A single lysine stands out in this site, the only basic residue on a surface that pairs an acidic helical stretch with a largely nonpolar strand. The target is the fatty acid kinase subunit A-like middle domain-containing protein of [Ruminococcus] lactaris, possibly just one domain of it, and the binder is an antibody Fv. All structures and outcomes here are computed rather than measured, with each effect drawn from a comparison of predicted interfaces.

Target sequence: MGIQSIDAEDDQFAYRYDTQLLIERRDRDLDEDEISDYITEHFEGNSLIAAGDEDLIKIHFHTNEPWKILEYCSSVGEIFDIVVEDMIRQSNGLQG

Starting design: VH: EVQLLESGGGLVQPGGSLRLSCAASGLTSKYYYLTWVRQAPGKGLEWVSGIESKGDNTYYADSVKGRFTISRDNSKNTLYLQMNSLRAEDTAVYYCAKGRVGSVSKIYWGQGTLVTVSS VL: DIQMTQSPSSLSASVGDRVTITCRSSQGIDEFLAWYQQKPEKAPQSLIYAASFLASGVPSRFSGSGSGTDFTLTISNLQPEDFATYYCQQQYSYPRTFGGGTKVEIK

In silico complex, binder last:
Amino acid sequence: MGIQSIDAEDDQFAYRYDTQLLIERRDRDLDEDEISDYITEHFEGNSLIAAGDEDLIKIHFHTNEPWKILEYCSSVGEIFDIVVEDMIRQSNGLQG
Amino acid sequence: EVQLLESGGGLVQPGGSLRLSCAASGLTSKYYYLTWVRQAPGKGLEWVSGIESKGDNTYYADSVKGRFTISRDNSKNTLYLQMNSLRAEDTAVYYCAKGRVGSVSKIYWGQGTLVTVSS
Amino acid sequence: DIQMTQSPSSLSASVGDRVTITCRSSQGIDEFLAWYQQKPEKAPQSLIYAASFLASGVPSRFSGSGSGTDFTLTISNLQPEDFATYYCQQQYSYPRTFGGGTKVEIK
Repeated sequence: MGIQSIDAEDDQFAYRYDTQLLIERRDRDLDEDEISDYITEHFEGNSLIAAGDEDLIKIHFHTNEPWKILEYCSSVGEIFDIVVEDMIRQSNGLQG
Repeated sequence: EVQLLESGGGLVQPGGSLRLSCAASGLTSKYYYLTWVRQAPGKGLEWVSGIESKGDNTYYADSVKGRFTISRDNSKNTLYLQMNSLRAEDTAVYYCAKGRVGSVSKIYWGQGTLVTVSS
Repeated sequence: DIQMTQSPSSLSASVGDRVTITCRSSQGIDEFLAWYQQKPEKAPQSLIYAASFLASGVPSRFSGSGSGTDFTLTISNLQPEDFATYYCQQQYSYPRTFGGGTKVEIK
């Protein structure tokens, strides 16, 4: 399983939750490519952002299982500014 | 560090063919794409074609579909662009570039190779 | 295809100025936007990725912002080496389309 590239024709609601967080370095330097590769390889979703430097990385990911992303990221470093939004509810005018 | 070096540019007549190569080194990520971007003299950047590191996914701009073929040789870390049925409007500097699949990243650029299509 | 509209197409500025370049996509692209700097006769160089993250080695006088469809590149305290052409590119879908470019010239 892994992250699919986004084509212009992809359904943006194939993955329900917009999951965003920051990862702060704990002990060792953060590595964008390592984190991005891991998420791509192990979790289903789209719209992945893993951007930053060795001290701080921003994660953005559309997934149906946001708890799995949070668990992995917490194993990598200190996580904070965590936001999970339900895009299906929002598209229907509901609080998500 | 990622380094990209293009080669294979030159002068070719309309209707002719040319094969570009891009030698890549320093590729440490698993999920990336390699792409060709061109720039006609005095003009802006135009995305031409891309190929992903995993699978056989290839992508083309409408302006080159059916005439250009992107491919790679992973054992040599080399990207190719086979250009057939060349036209005057294909005259450009062709850049090789690398980005991350499924995520955004810094884009690594080569230095470019000039293709001139002229009688 | 996602169309990227970049403005202005050119501008004149003096050393020390603050300049702003905008890029608009024809549909939402989240933060999947890159900015490049290109000097005459040279390859483009990465400036900003993910809308707001500076590429390694880029001076802090460069900043990017935006999400969705509207994006901005700001250069504070313009330096002589900043006179160049700037391009945005969406990285949301194939083809990875570019804006038309903004040439920043010395006044």

Numbering is sequential along each chain. Binder residues are marked heavy-chain or light-chain, and unmarked residues belong to the target. Each trial edits the incumbent, the best design so far, and is judged against it.

## Trial 1: heavy-chain 30

Swapping in heavy-chain K30R is predicted to leave an about equally good binder. The CDR-H1 lysine rests against D37, hydrogen-bonds to it through the backbone and forms a salt bridge with E41. Arginine keeps all this and adds a bridge to E34, but heavy-chain V104 loses contact with I49. The incumbent stays.

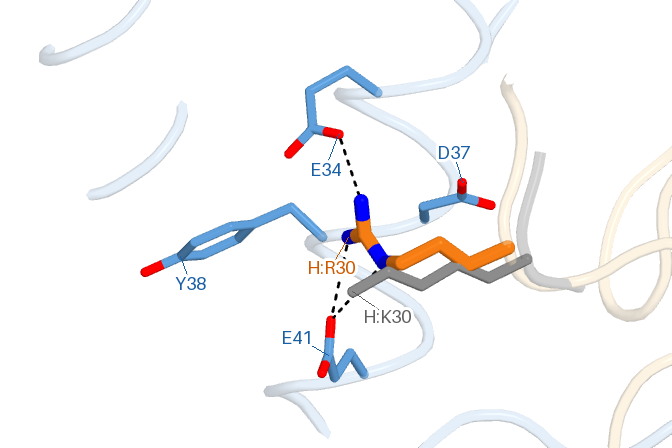
Heavy-chain K30R beside E34, D37, Y38 and E41, with the old side chain gray, the new one orange and target residues blue. In every panel, a dashed line is a polar contact in that particular model; the text counts only contacts that most of the models share.

## Trial 2: heavy-chain 29

After heavy-chain S29L, the binder is predicted to bind far more loosely, and the edit is dropped. The small CDR-H1 serine lies against D33. A bulky, nonpolar leucine may fit poorly beside that carboxylate or distort the loop, but the variant has no reliable modelled position from which to tell.

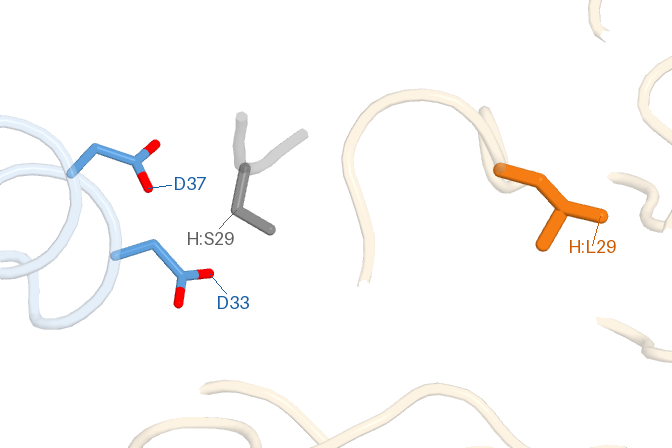
Heavy-chain S29L near D33 and D37, with the variant laid onto the incumbent's pose.

## Trial 3: heavy-chain 52 and 100, light-chain 49

Heavy-chain E52H and R100I with light-chain Y49M greatly weaken predicted binding. In the incumbent, the CDR-H2 glutamate hydrogen-bonds to S5. The CDR-H3 arginine forms salt bridges with E32 and D33 and hydrogen bonds with S36 and the A50 backbone, while the framework tyrosine bonds to E32 and the G52 backbone. Isoleucine and methionine cannot supply such polar links, a plausible cause, though the variant cannot be placed with confidence. The set is discarded.

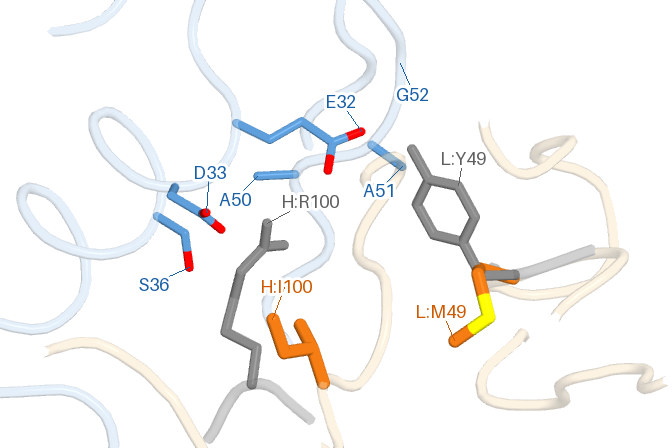
Heavy-chain R100I and light-chain Y49M near E32, D33, S36 and A50 to G52, laid onto the incumbent's pose.

## Trial 4: heavy-chain 30

With heavy-chain K30S, the modelled association seems to hold. Serine gives up the E41 salt bridge and the packing against D37 but keeps the backbone hydrogen bond, and heavy-chain Y31 gains a hydrogen bond to E41. A positive charge here thus appears dispensable, perhaps because the neighbour compensates. The incumbent is unchanged.

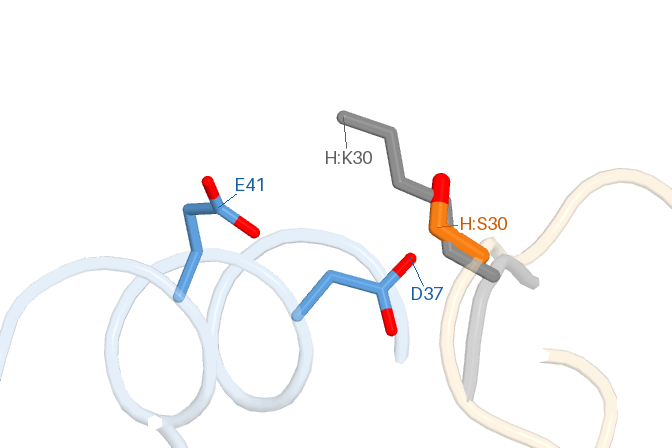
Heavy-chain K30S beside D37 and E41.

## Trial 5: light-chain 49

Swapping in light-chain Y49H is expected to leave a weaker binder. Histidine retains the hydrogen bond to E32 but loses tyrosine's packing against E32 and A51 and its bond to the G52 backbone. Heavy-chain V104 and light-chain E31 also slip off I49. The smaller ring apparently cannot span helix and strand, so tyrosine stays.

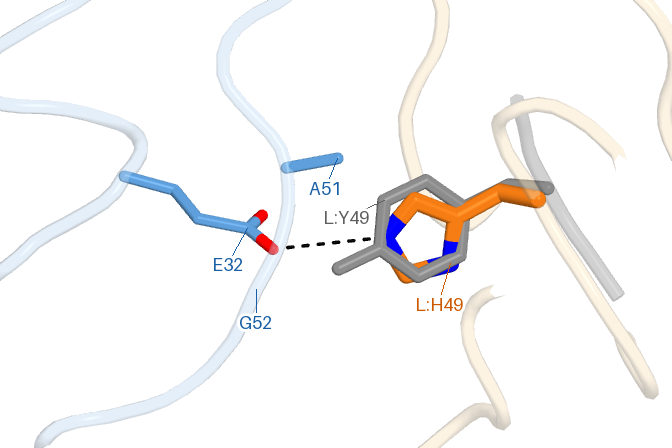
Light-chain Y49H beside E32, A51 and G52.

## Trial 6: heavy-chain 31 and 52, light-chain 49

After heavy-chain Y31H and E52N and light-chain Y49V, the binder is expected to bind much more loosely. Histidine preserves the CDR-H1 contacts with D37, T40 and E41, even adding a hydrogen bond to E41. Asparagine, however, loses S5, valine only grazes A51, and light-chain F53 loses G52. The missing tyrosine at light-chain 49 is a reasonable suspect given trial 5, but its share is not isolated. None is kept.

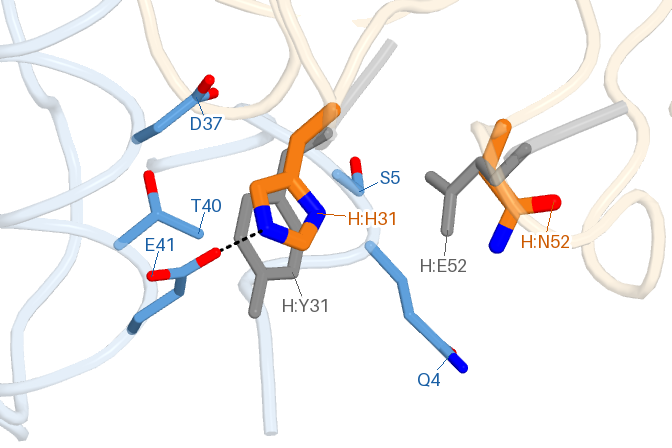
Heavy-chain Y31H and E52N with Q4, S5, D37, T40 and E41.

## Trial 7: light-chain 31, 32 and 93

Light-chain E31R, F32D and S93R together weaken predicted binding and are set aside. In CDR-L1, the glutamate touches I49 and pairs with K58, whereas its arginine replacement merely brushes I49 and H60. Aspartate loses phenylalanine's contacts with S47 and I49, and the CDR-L3 arginine loses serine's contact with D7. The binder shifts, possibly because I49 is uncovered and a positive charge now sits near K58.

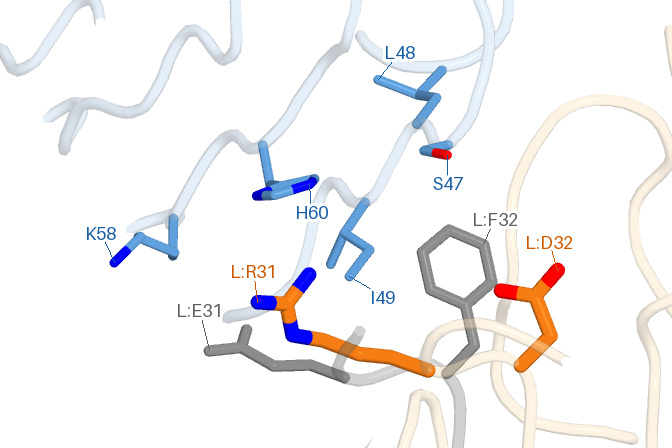
Light-chain F32D and E31R with S47, L48, I49, K58 and H60.

## Trial 8: heavy-chain 100 and 102, light-chain 94

With heavy-chain R100S and G102N and light-chain Y94L, the modelled association seems to deteriorate. Serine keeps none of arginine's contacts with E32, D33, S36 and A50. Asparagine leans on L48 but lacks glycine's backbone hydrogen bond to it, and heavy-chain S103 loses its own bond there. Light-chain 94 is marginal before and after. The loss probably lies in CDR-H3, and the incumbent stands.

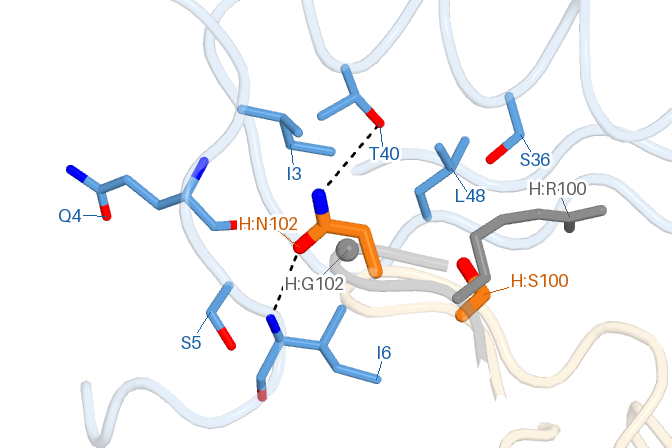
Heavy-chain G102N and R100S with I3 to I6, S36, T40 and L48.

## Trial 9: heavy-chain 102

Swapping in heavy-chain G102P is predicted to give a stronger binder. The backbone hydrogen bond to L48 disappears, but the proline ring settles against both T40 and L48. Heavy-chain R100 draws against D33, and light-chain A50 meets I49 as heavy-chain V104 and light-chain E31 withdraw from it. Nonpolar contact, perhaps with a stiffer CDR-H3, seems to outweigh the lost bond. This variant becomes the incumbent.

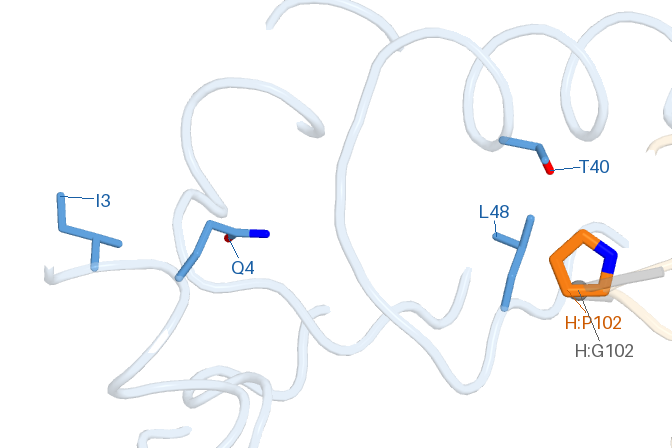
Heavy-chain G102P with I3, Q4, T40 and L48.

## Trial 10: light-chain 31

After light-chain E31W, the binder is predicted to bind more loosely. The glutamate now only skims I49 and K58, while tryptophan lies against I49 and H60. Yet heavy-chain Y31 loses its backbone hydrogen bond to D37, and light-chain D30 its bond to S47. The large ring may gain its contacts by displacing others, and it is not retained.

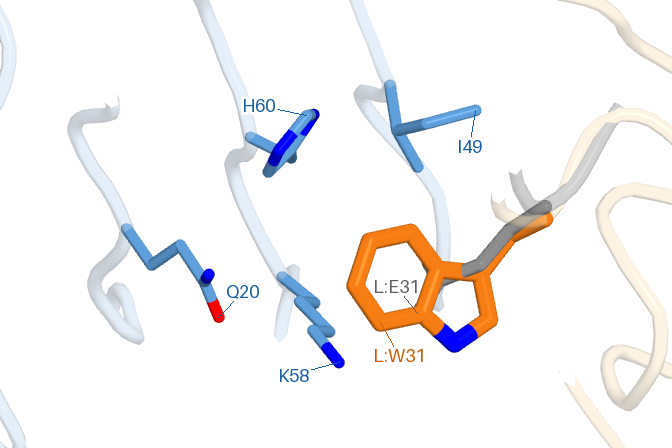
Light-chain E31W with Q20, I49, K58 and H60.

## Trial 11: heavy-chain 102, light-chain 49 and 53

Heavy-chain P102H with light-chain Y49S and F53W sharply weakens predicted binding. Histidine keeps T40 but exchanges L48 for I3. Serine loses tyrosine's bonds to E32 and G52 and scarcely reaches A51. In CDR-L2, tryptophan keeps phenylalanine's contacts with A51, G52 and K58, adding L22, L56 and a bond to the A51 backbone, while heavy-chain K98 gains a salt bridge with D33. These gains apparently cannot replace the proline and tyrosine, so the incumbent remains.

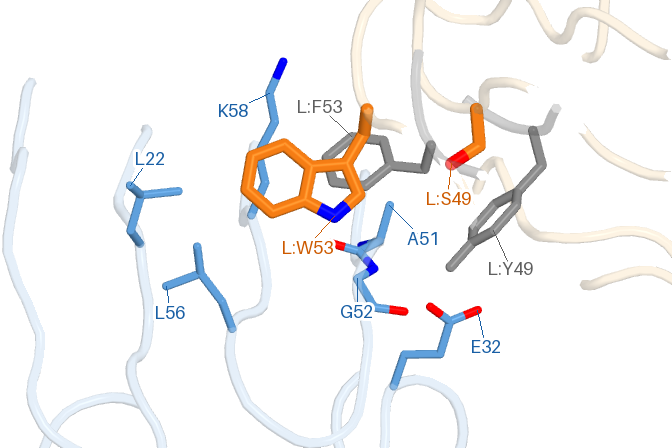
Light-chain F53W and Y49S with L22, E32, A51, G52, L56 and K58.

## Trial 12: heavy-chain 30, light-chain 31 and 32

With heavy-chain K30R and light-chain E31V and F32R, the modelled association seems to improve. The heavy-chain arginine extends lysine's E41 salt bridge to E34 and D37. Valine turns a glancing contact with I49 into real packing, and heavy-chain S103 joins it there. The light-chain arginine gives up phenylalanine's S47 contact but keeps I49 and hydrogen-bonds to the L48 backbone. Since heavy-chain K30R alone was neutral in an earlier design, the CDR-L1 pair may matter more, though neither edit is isolated. All three enter the incumbent.

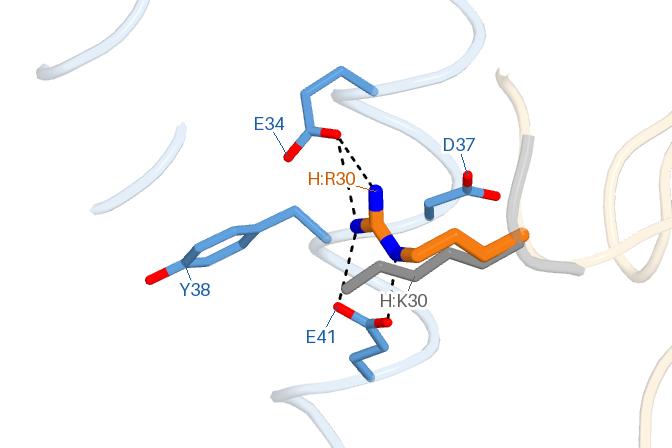
Heavy-chain K30R beside E34, D37, Y38 and E41.

## Trial 13: heavy-chain 30, light-chain 49 and 53

Swapping in heavy-chain R30M and light-chain Y49F and F53A is expected to leave a far weaker binder. Methionine cannot form salt bridges, phenylalanine lacks the hydroxyl for hydrogen bonding near E32 and G52, and alanine removes the ring covering A51, G52 and K58. No dependable arrangement emerges, but trial 4's tolerance of serine at heavy-chain 30 casts suspicion on the light-chain edits. All are rejected.

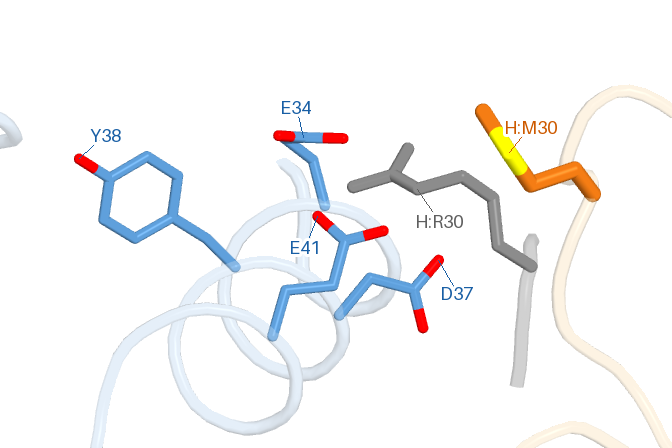
Heavy-chain R30M near E34, D37, Y38 and E41, laid onto the incumbent's pose.

## Trial 14: heavy-chain 104

After heavy-chain V104P, the binder is expected to bind more tightly. Valine only grazes E32, I49 and A50, whereas proline sits against I49. Light-chain R32 moves from I49 to S47, and heavy-chain Y31 trades its backbone bond to D37 for a hydrogen bond to E41. This proline may also steady CDR-H3 while covering nonpolar surface, and it is carried forward.

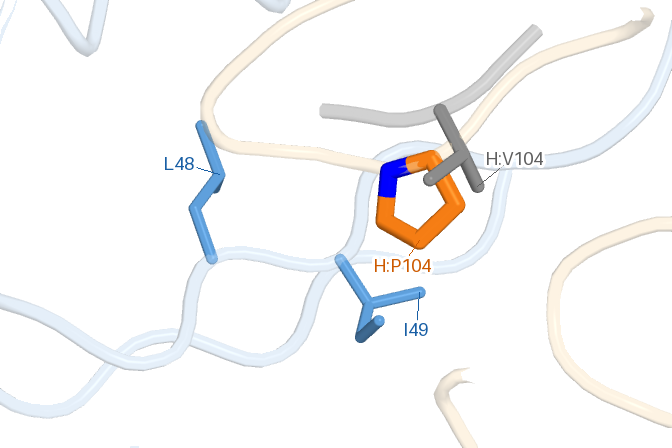
Heavy-chain V104P beside L48 and I49.

## Trial 15: heavy-chain 53

Heavy-chain S53D has essentially no effect on predicted binding. Neither serine nor aspartate at this CDR-H2 position makes lasting contact with the target. Heavy-chain T28 gains a hydrogen bond to D33 and heavy-chain R30 a salt bridge with D37, without evident benefit. The incumbent stays.

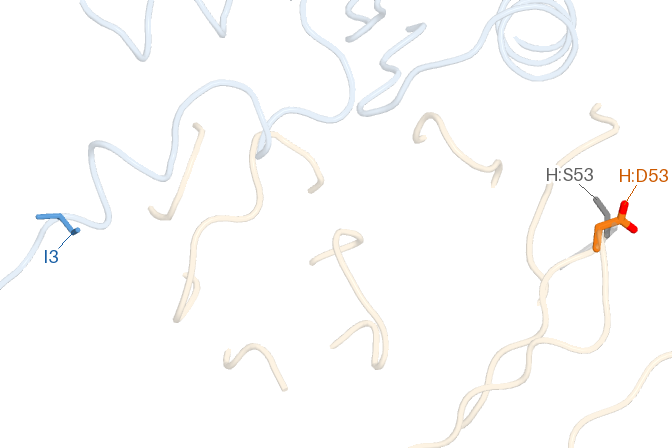
Heavy-chain S53D with I3.

## What the target favors

The best design is that of trial 14, carrying heavy-chain K30R, G102P and V104P and light-chain E31V and F32R. Its interface is modelled with confidence, and it is predicted to bind far better than the start.

Final design: VH: EVQLLESGGGLVQPGGSLRLSCAASGLTSRYYYLTWVRQAPGKGLEWVSGIESKGDNTYYADSVKGRFTISRDNSKNTLYLQMNSLRAEDTAVYYCAKGRVPSPSKIYWGQGTLVTVSS VL: DIQMTQSPSSLSASVGDRVTITCRSSQGIDVRLAWYQQKPEKAPQSLIYAASFLASGVPSRFSGSGSGTDFTLTISNLQPEDFATYYCQQQYSYPRTFGGGTKVEIK

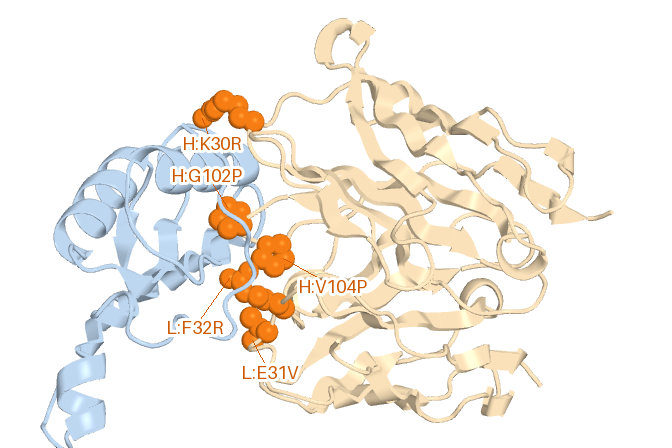
The final complex, with the target pale blue, the binder pale orange and side chains that differ from the start as orange spheres.

Along the acidic helix, the predictions favor arginine at heavy-chain 100 for E32 and D33, although it is only ever replaced alongside other edits. Heavy-chain Y31 covers D37, T40 and E41, and heavy-chain 30 is permissive, accepting lysine, arginine or serine. Where helix meets strand, they favor tyrosine at light-chain 49, long enough to bond to both E32 and G52, with light-chain F53 alongside.

Around T40, L48 and I49, the predictions favor compact nonpolar side chains, most clearly proline at heavy-chain 102 and 104. Valine at light-chain 31 and a backbone-binding arginine at light-chain 32 are supported only in combination. The changes to avoid, on this computed evidence, are leucine at heavy-chain 29, tryptophan at light-chain 31, and any that shorten light-chain Y49 or strip heavy-chain 100 of its charge.